# Tuning a nanobody against a GNAT acetyltransferase

The starting design is a nanobody that sits across strands and loops of its target, a GNAT family acetyltransferase from Bacillales. All structures and binding outcomes here are computed rather than measured.

Target sequence: MWPDRELDYIKLKDDEMGQHYGLFVSDQLVSVISLFIENNEAQFRKFATLAGQQGQGYGSQLLSYTIQQAKQAGVQRIYCNARTEKTGFYSKFGLLPTGDSFVRGGKSYVIMERVYAASSSTSHHDSSSEA

Starting nanobody: QVKLQESGGGLVQPGGSLRLSCASSVPIEGDDYLGWYRQAPGKQRELVAGIYLPTSTRYADSVKGRFTISRDDAKNTVFLQMNSLTTEDTAVYYCNAAFLDGDYLLDYWGQGTQVTVSS

The predicted pose of the binder on its target:
């Protein structure tokens, strides 16, 4: 039998405070993220997945969706404040550590980014392979 | 410990109205994800209405125009106004709240309140 699970990517709100997305699985909200676009750069924040549903790939699916939305908006850079132990996860999405790091609440963070050069990537046949 | 307490369910005739309330033992904040779900006998639990971030709402197609979700943060309460009820609305209704805590959504469910629409 085919699985009856359904994935829905929903823009929950779009206002001056950002574009807020949710991923629903069979009508249940399982992951959320907020995307903030300014000066042709996008920052994502408030990226969280339902505690009982981690490890199912929902966070990865929502982040991939959100990166695609940022690219469609024409941003030249996407970034986040990543926990140092999470850099491997974000690297799968083409984000690379910057030299900017900090400690907050006893936890180490590094700013991770992906830059879309205006002239260097435009000759590719497949823009989705920019990682 | 977070507790959600539903009230307002009961027996009502078709065409009637009910107002469900869900009281939270902790403050409801603007970043919270609040909703009502329902489960009819033999069916999966389904979303009825959600209110996300202070004002953004989402409704199941079957209830649009008849049901309204709202919140009163001063009272830590979420409401579901249900109008023009039909027998298809008979179900146990559950309040759900998901709170953002770092990389996690921590969700909580009420015990459920029965709504029965019958002539």
């Amino acid at each position: 039998m085919w699985p009856d699970r359904e994935l829905d990517y929903i823009k929950l709100k779009d206002d001056e405070m950002g574009q807020h997305y949710g991923l629903f699985v069979s009508d249940q909200l399982v992951s959320v993220i907020s995307l903030f676009i300014e000066n042709n750069e996008a920052q994502f924040r408030k990226f969280a997945t339902l505690a009982g549903q981690q490890g199912q790939g929902y966070g990865s699916q929502l982040l991939s969706y959100t990166i695609q939305q940022a690219k469609q908006a024409g941003v030249q850079r996407i970034y986040c404040n990543a926990r140092t132990e999470k850099t491997g996860f974000y690297s799968k999405f083409g984000l690379l550590p910057t030299g900017d790091s900090f400690v907050r609440g006893g936890k180490s963070y590094v700013i991770m980014e992906r830059v879309y050069a205006a002239s260097s990537s435009t000759s590719h046949h497949d823009s989705s392979s920019e990682a | 410990q977070v507790k959600l307490q539903e009230s307002g369910g009961g027996l009502v005739q078709p065409g009637g109205s009910l107002r469900l309330s869900c009281a939270s033992s902790v403050p409801i904040e603007g970043d919270d994800y609040l909703g009502w779900y329902r489960q009819a006998p033999g069916k999966q639990r389904e979303l009825v209405a959600g209110i996300y971030l202070p004002t953004s709402t989402r409704y199941a197609d079957s209830v649009k125009g008849r049901f309204t979700i709202s919140r009163d943060d001063a009272k830590n309460t979420v409401f579901l106004q249900m109008n023009s009820l039909t027998t298809e609305d008979t179900a146990v209704y559950y309040c759900n709240a998901a709170f953002l805590d770092g990389d996690y959504l921590l969700d909580y469910w009420g015990q459920g309140t029965q709504v029965t629409v019958s002539s």

Numbering runs sequentially along each chain, not by an antibody scheme. In the binder's first binding loop, CDR1, Tyr33 rests on target Leu12, Leu29 and Val32, while Asp31 forms a salt bridge with target Lys46. CDR2 gathers around target Leu12, and the framework meets target Asp27. In CDR3, Asp103 and Leu105 hydrogen-bond backbone to backbone with the target around Thr49.

## 1. L53S/L100D/D107F

Is it true that L53S/L100D/D107F leaves binding unaffected? No, predicted binding drops sharply.

Originally, binder Leu53 touches target Leu12, Lys13 and His20, Leu100 lies against target Lys46, and Asp107 meets target Leu50. The variant cannot be placed reliably. Trading leucines for polar residues may remove useful packing, but the effects are not separated here.

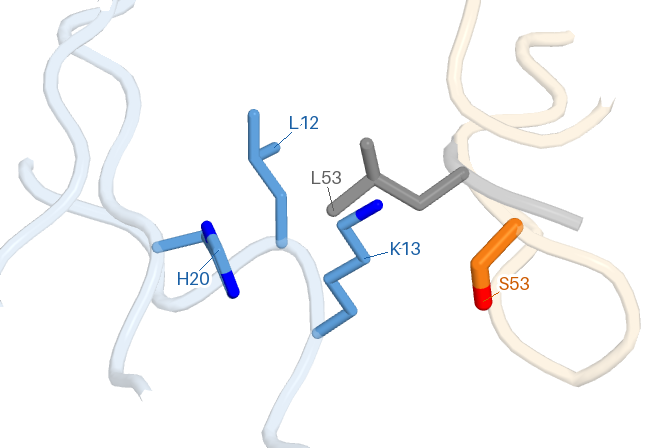
L53S beside target Leu12, Lys13 and His20, with the old side chain gray, the new one orange and target residues blue. Each close-up shows one of several predicted models, with close polar atoms joined by dashes; the description keeps to bonds found in a majority of the models.

## 2. S56T

Does the S56T variant hold the target more tightly? Seemingly not; its predicted grip stays similar.

In CDR2, threonine keeps serine's hydrogen bond to the backbone of target Leu12 and adds packing against that residue. The extra methyl group brings no evident benefit, so the working design keeps serine.

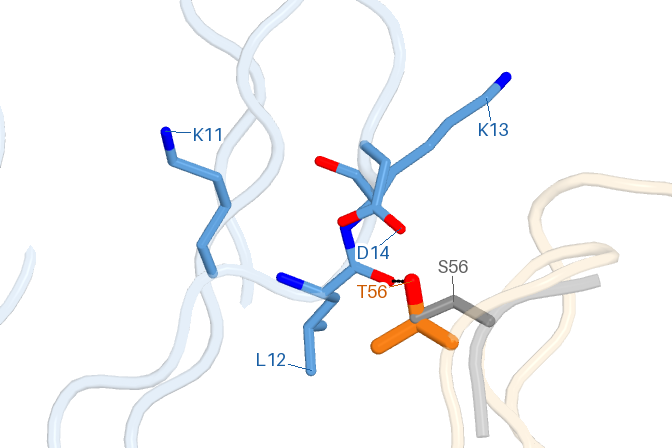
S56T with target Lys11, Leu12, Lys13 and Asp14.

## 3. Y33R

Consider Y33R. Does it raise, lower or preserve binding? It lowers predicted binding greatly.

Binder Tyr33 covers a hydrophobic patch of target Leu12, Leu29 and Val32. With arginine, no dependable pose emerges, probably because a flexible, charged side chain is a poor substitute for a ring on this surface.

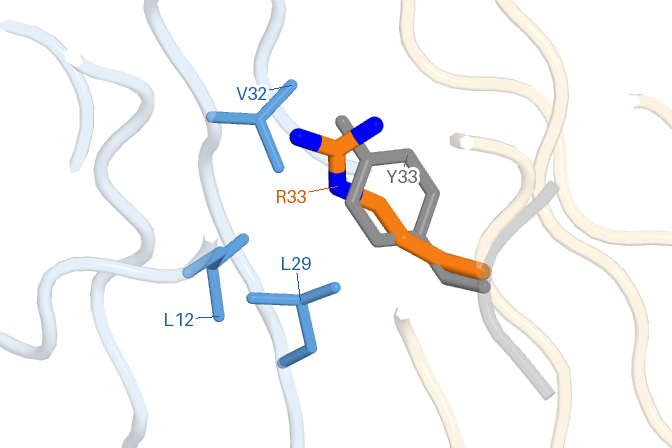
Y33R with target Leu12, Leu29 and Val32.

## 4. D107F

After D107F alone, does the binder attach better than before? No, it is predicted to attach less well.

Phenylalanine keeps this CDR3 position's contact with target Leu50 and also reaches target Leu29. The added contact does not explain the loss, though the bulky ring may fit awkwardly.

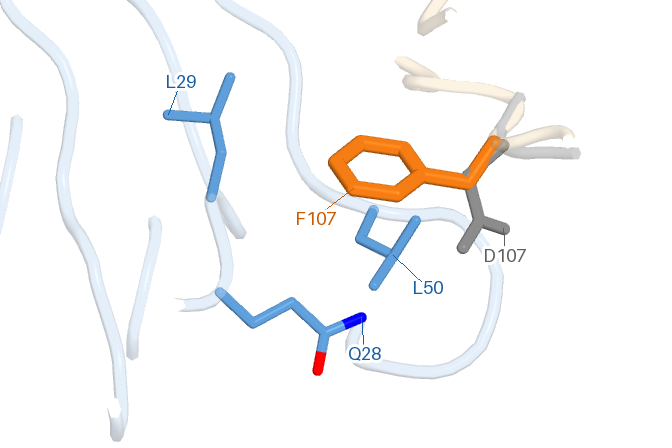
D107F with target Gln28, Leu29 and Leu50.

## 5. Y52W

Any binding penalty from Y52W? Yes, a predicted penalty.

Both rings lie against target Leu12 and Phe24, but neighboring binder Leu53 loses touch with target His20. The larger tryptophan may nudge CDR2 out of position.

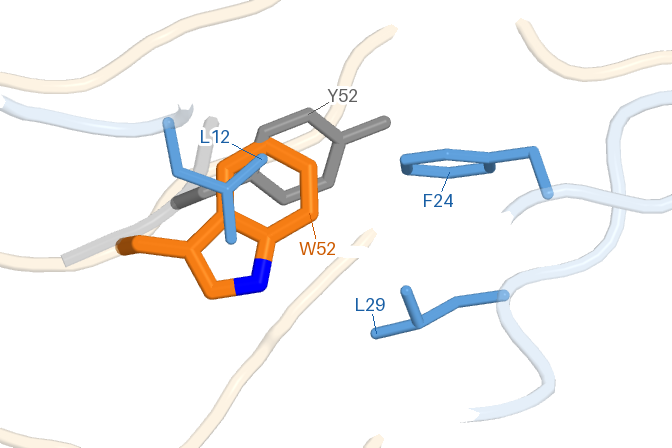
Y52W with target Leu12, Phe24 and Leu29.

## 6. R58I

Is binding unaffected by R58I? No, it is expected to drop.

Arg58 in CDR2 only grazes target Asp8, Ile10 and Phe24, and isoleucine brushes just Ile10. Such faint contacts explain little, although arginine's long, positive side chain may help by attracting target Asp8.

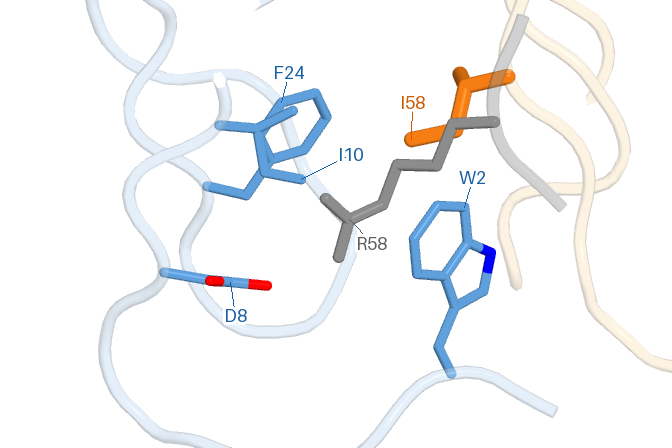
R58I with target Trp2, Asp8, Ile10 and Phe24.

## 7. Y52F/L105W/D107N

Does Y52F/L105W/D107N tighten the binder's hold? Seemingly not; its modelled grip loosens dramatically.

Binder Tyr52 normally meets target Leu12 and Phe24, and Asp107 meets target Leu50. Binder Leu105 nestles among target Val32, Ala48, Thr49 and Leu50, where tryptophan may be too large. With combined mutations and no trustworthy pose, that remains a guess.

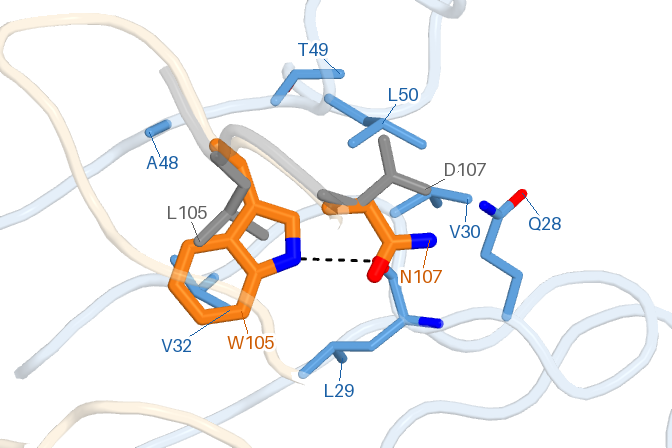
L105W and D107N with target residues including Val32, Ala48, Thr49 and Leu50.

## 8. D107L

Take D107L. Does it raise, lower or preserve binding? It roughly preserves predicted binding.

Leucine touches target Leu50, as aspartate does. Elsewhere, binder Tyr33 trades target Val32 for Phe24, binder Tyr52 trades target Phe24 for Lys13 and His20, and binder Leu53 leaves target His20. These shifts may cancel out. The working design is still the starting one.

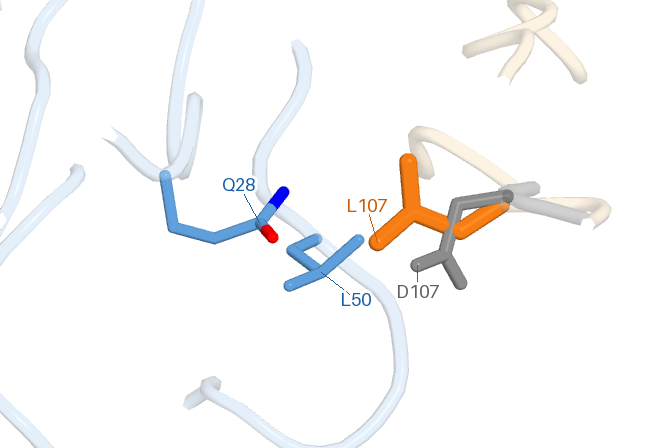
D107L with target Gln28 and Leu50.

## 9. A98L

Does the binder attach better after A98L? Yes, it is predicted to attach better.

Ala98 in CDR3 makes no lasting contact, whereas leucine reaches target Leu29. The longer side chain probably extends the hydrophobic packing around binder Tyr33. A98L joins the working design.

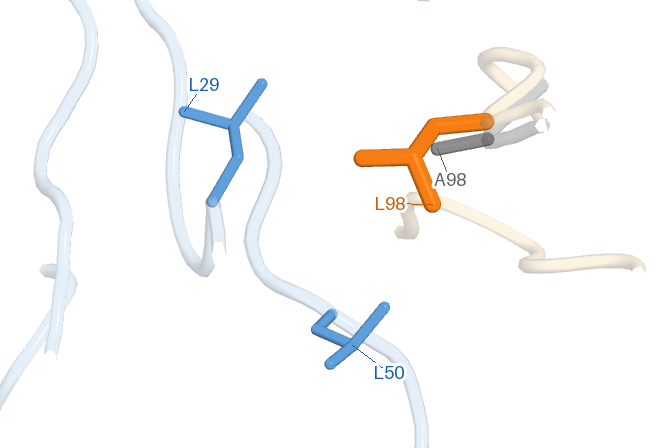
A98L with target Leu29 and Leu50.

## 10. L100M

Any binding penalty from L100M? None is predicted, and no bonus either.

Methionine keeps this CDR3 position against target Lys46 and adds target Ala48. Either nonpolar side chain seems adequate beside lysine's hydrocarbon stem, and leucine stays.

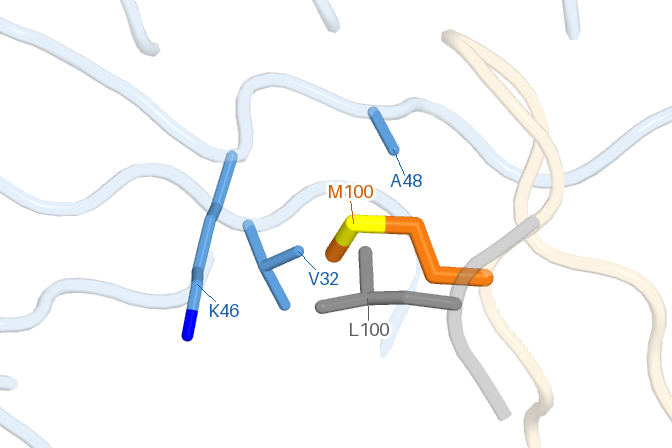
L100M with target Val32, Lys46 and Ala48.

## 11. D103G

Is it true that D103G leaves binding unaffected? Yes, computed binding is essentially unchanged.

Glycine gives up the salt bridge to target Lys86 but keeps the backbone hydrogen bond with target Thr49, while binder Leu100 gains contact with target Ala48. The bridge may be worth little, or the new packing may offset its loss. Aspartate is retained.

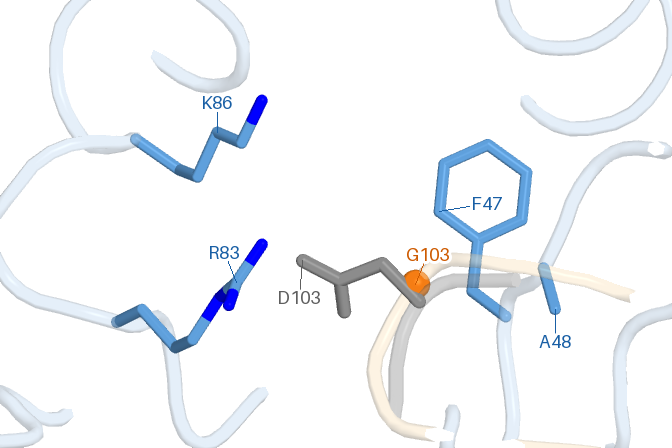
D103G with target Phe47, Ala48, Arg83 and Lys86.

## 12. D31Q/L105P/D107Y

Does the D31Q/L105P/D107Y variant hold on more tightly? Seemingly not; its predicted grip is far weaker.

Its placement is uncertain, and each mutation is a suspect. Glutamine lacks the charge that pairs binder Asp31 with target Lys46. Proline lacks the amide hydrogen available to binder Leu105 in its backbone pairing with target Thr49 and Ala51. Tyrosine brings a large ring to the position beside target Leu50.

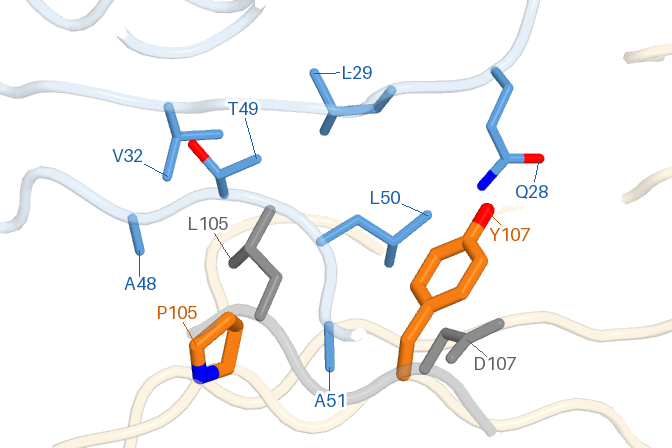
L105P and D107Y, laid onto the earlier design's pose, with target residues including Val32, Thr49, Leu50 and Ala51.

## 13. Y33E

Consider Y33E. Does binding rise, fall or hold? Predicted binding falls steeply.

The ring that covers target Leu12, Leu29 and Val32 is gone, and no convincing complex appears. Both charges fare badly here, suggesting that this patch needs a largely nonpolar partner.

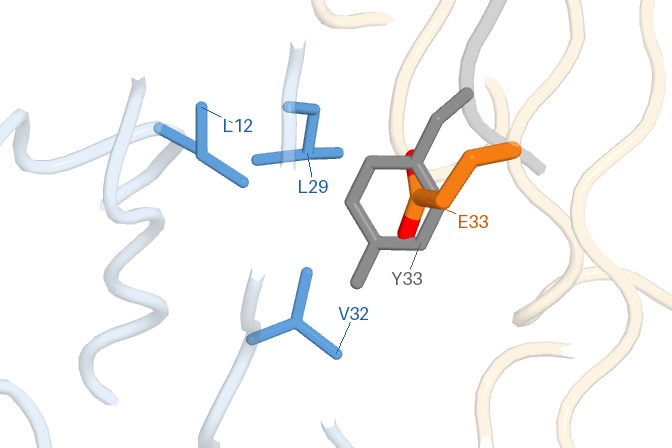
Y33E with target Leu12, Leu29 and Val32.

## 14. D107P

After D107P, does the binder attach better than before? Yes, its modelled attachment improves.

Proline stays against target Leu50, which binder Leu98 now touches too. Since leucine here is neutral and phenylalanine unfavorable, proline may help by shaping CDR3 more than by being hydrophobic, though those variants lack Leu98. D107P is carried forward.

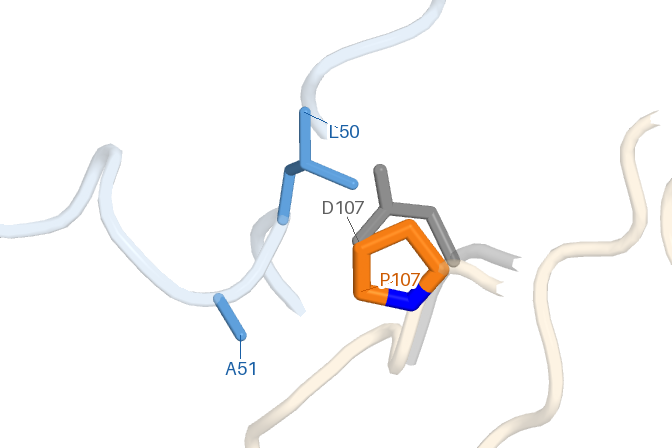
D107P with target Leu50 and Ala51.

## 15. I28L/P54I/Y104T

Any binding penalty from I28L/P54I/Y104T? None; the prediction is a bonus.

In CDR3, Tyr104 leans on target Ala51 and Gln54; the smaller threonine keeps the first contact and hydrogen-bonds to Gln54. Binder position 28 makes no stable contact either way, and P54I gives up packing against target Lys13.

New backbone hydrogen bonds link binder Leu47, Leu53 and Asp103 to target Asp27, Lys13 and Gln54, respectively. Meanwhile, binder Tyr52 and Ser56 lose packing against target Leu29 and Leu12, and binder Arg58 loses a salt bridge that the working design makes with target Asp8. The interface seems to resettle, and no single mutation can take the credit. All three are kept.

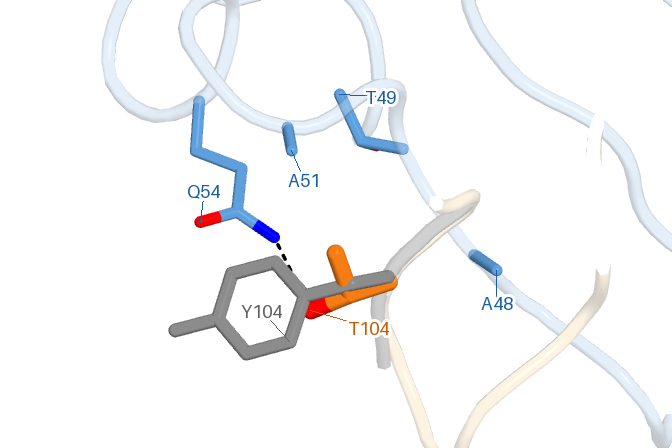
Y104T with target Ala48, Thr49, Ala51 and Gln54.

## 16. Y52E

Would Y52E leave binding unaffected? No, predicted binding drops.

Glutamate scarcely reaches target Leu12 and Phe24, where tyrosine packs, and binder Asp103 loses its backbone hydrogen bond to target Gln54. A carboxylate probably suits these oily neighbors poorly.

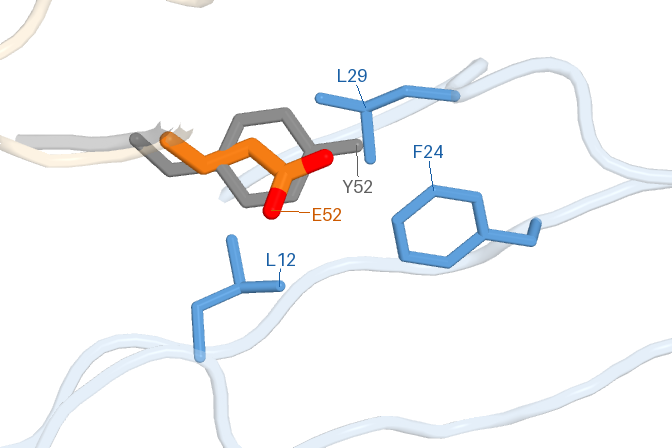
Y52E with target Leu12, Phe24 and Leu29.

## 17. T55D

Does the T55D variant hold the target more tightly? Seemingly not; its computed grip stays similar.

Aspartate turns a glancing CDR2 contact with target Lys13 into a salt bridge, and binder Arg58 gains packing against target Ile10. The cost of taking water away from the charges may cancel their attraction. Threonine stays.

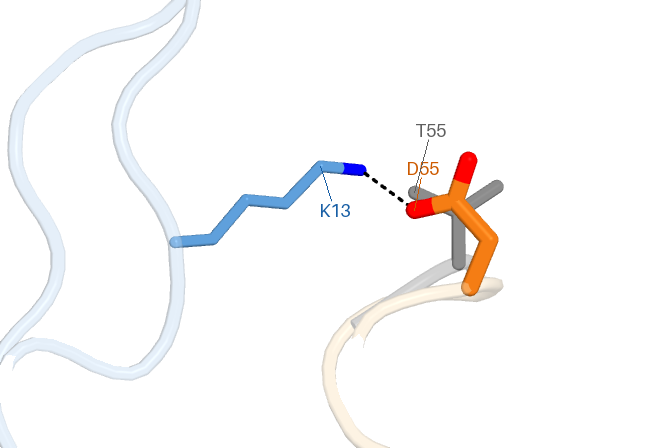
T55D with target Lys13.

## 18. Y52F

Consider Y52F alone. Does it raise, lower or preserve binding? It preserves predicted binding.

Phenylalanine still rests on target Leu12 and Phe24, and binder Arg58 picks up target Ile10. Given the losses with tryptophan and glutamate, a ring of this size seems to matter more than its hydroxyl. The working design keeps tyrosine.

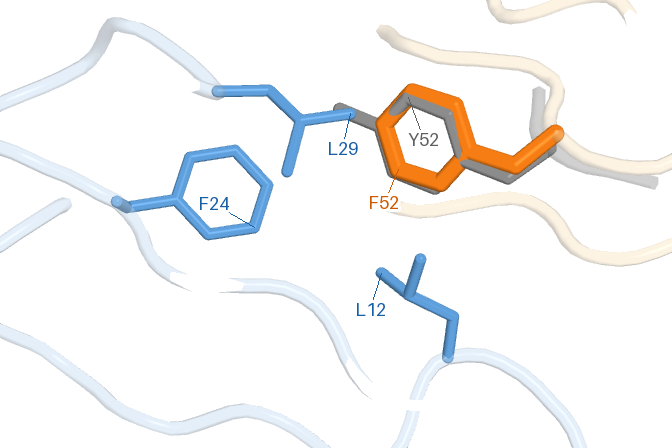
Y52F with target Leu12, Phe24 and Leu29.

## What this target wants

The best design is variant 15, carrying I28L/P54I/A98L/Y104T/D107P. It is predicted to bind far better than the start, with a confidently modelled interface.

Final sequence: QVKLQESGGGLVQPGGSLRLSCASSVPLEGDDYLGWYRQAPGKQRELVAGIYLITSTRYADSVKGRFTISRDDAKNTVFLQMNSLTTEDTAVYYCNALFLDGDTLLPYWGQGTQVTVSS

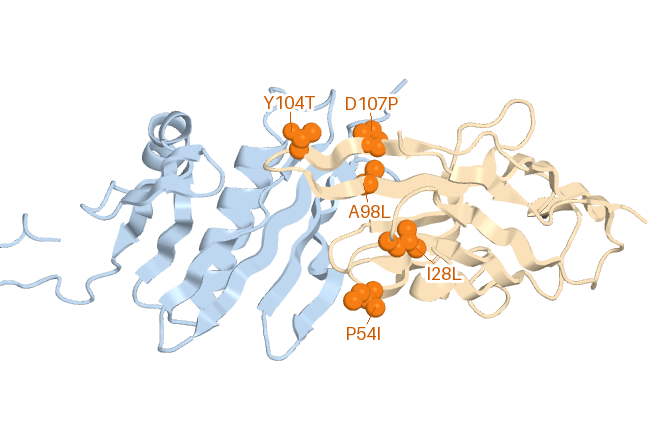
The final complex, with the target pale blue, the binder pale orange and side chains that differ from the start as orange spheres.

The predictions favor hydrophobic cover for the target's strands. That means binder Tyr33 over target Leu12, Leu29 and Val32, tyrosine or phenylalanine at binder position 52 against target Leu12 and Phe24, and binder Leu98 reaching target Leu29 and Leu50.

In CDR3, they favor proline at 107 and support keeping Leu105, which combines packing with backbone bonds to target Thr49 and Ala51. Binder Thr104 offers a small polar partner for target Gln54, though the evidence for both 104 and 105 comes only from combined mutations.

The predictions argue against a charge at binder position 33, glutamate or tryptophan at 52, phenylalanine at 107, and swapping Arg58 for isoleucine. Salt bridges from binder positions 55 and 103 make little computed difference, so well-fitted nonpolar side chains and intact backbone pairing look like the better priorities.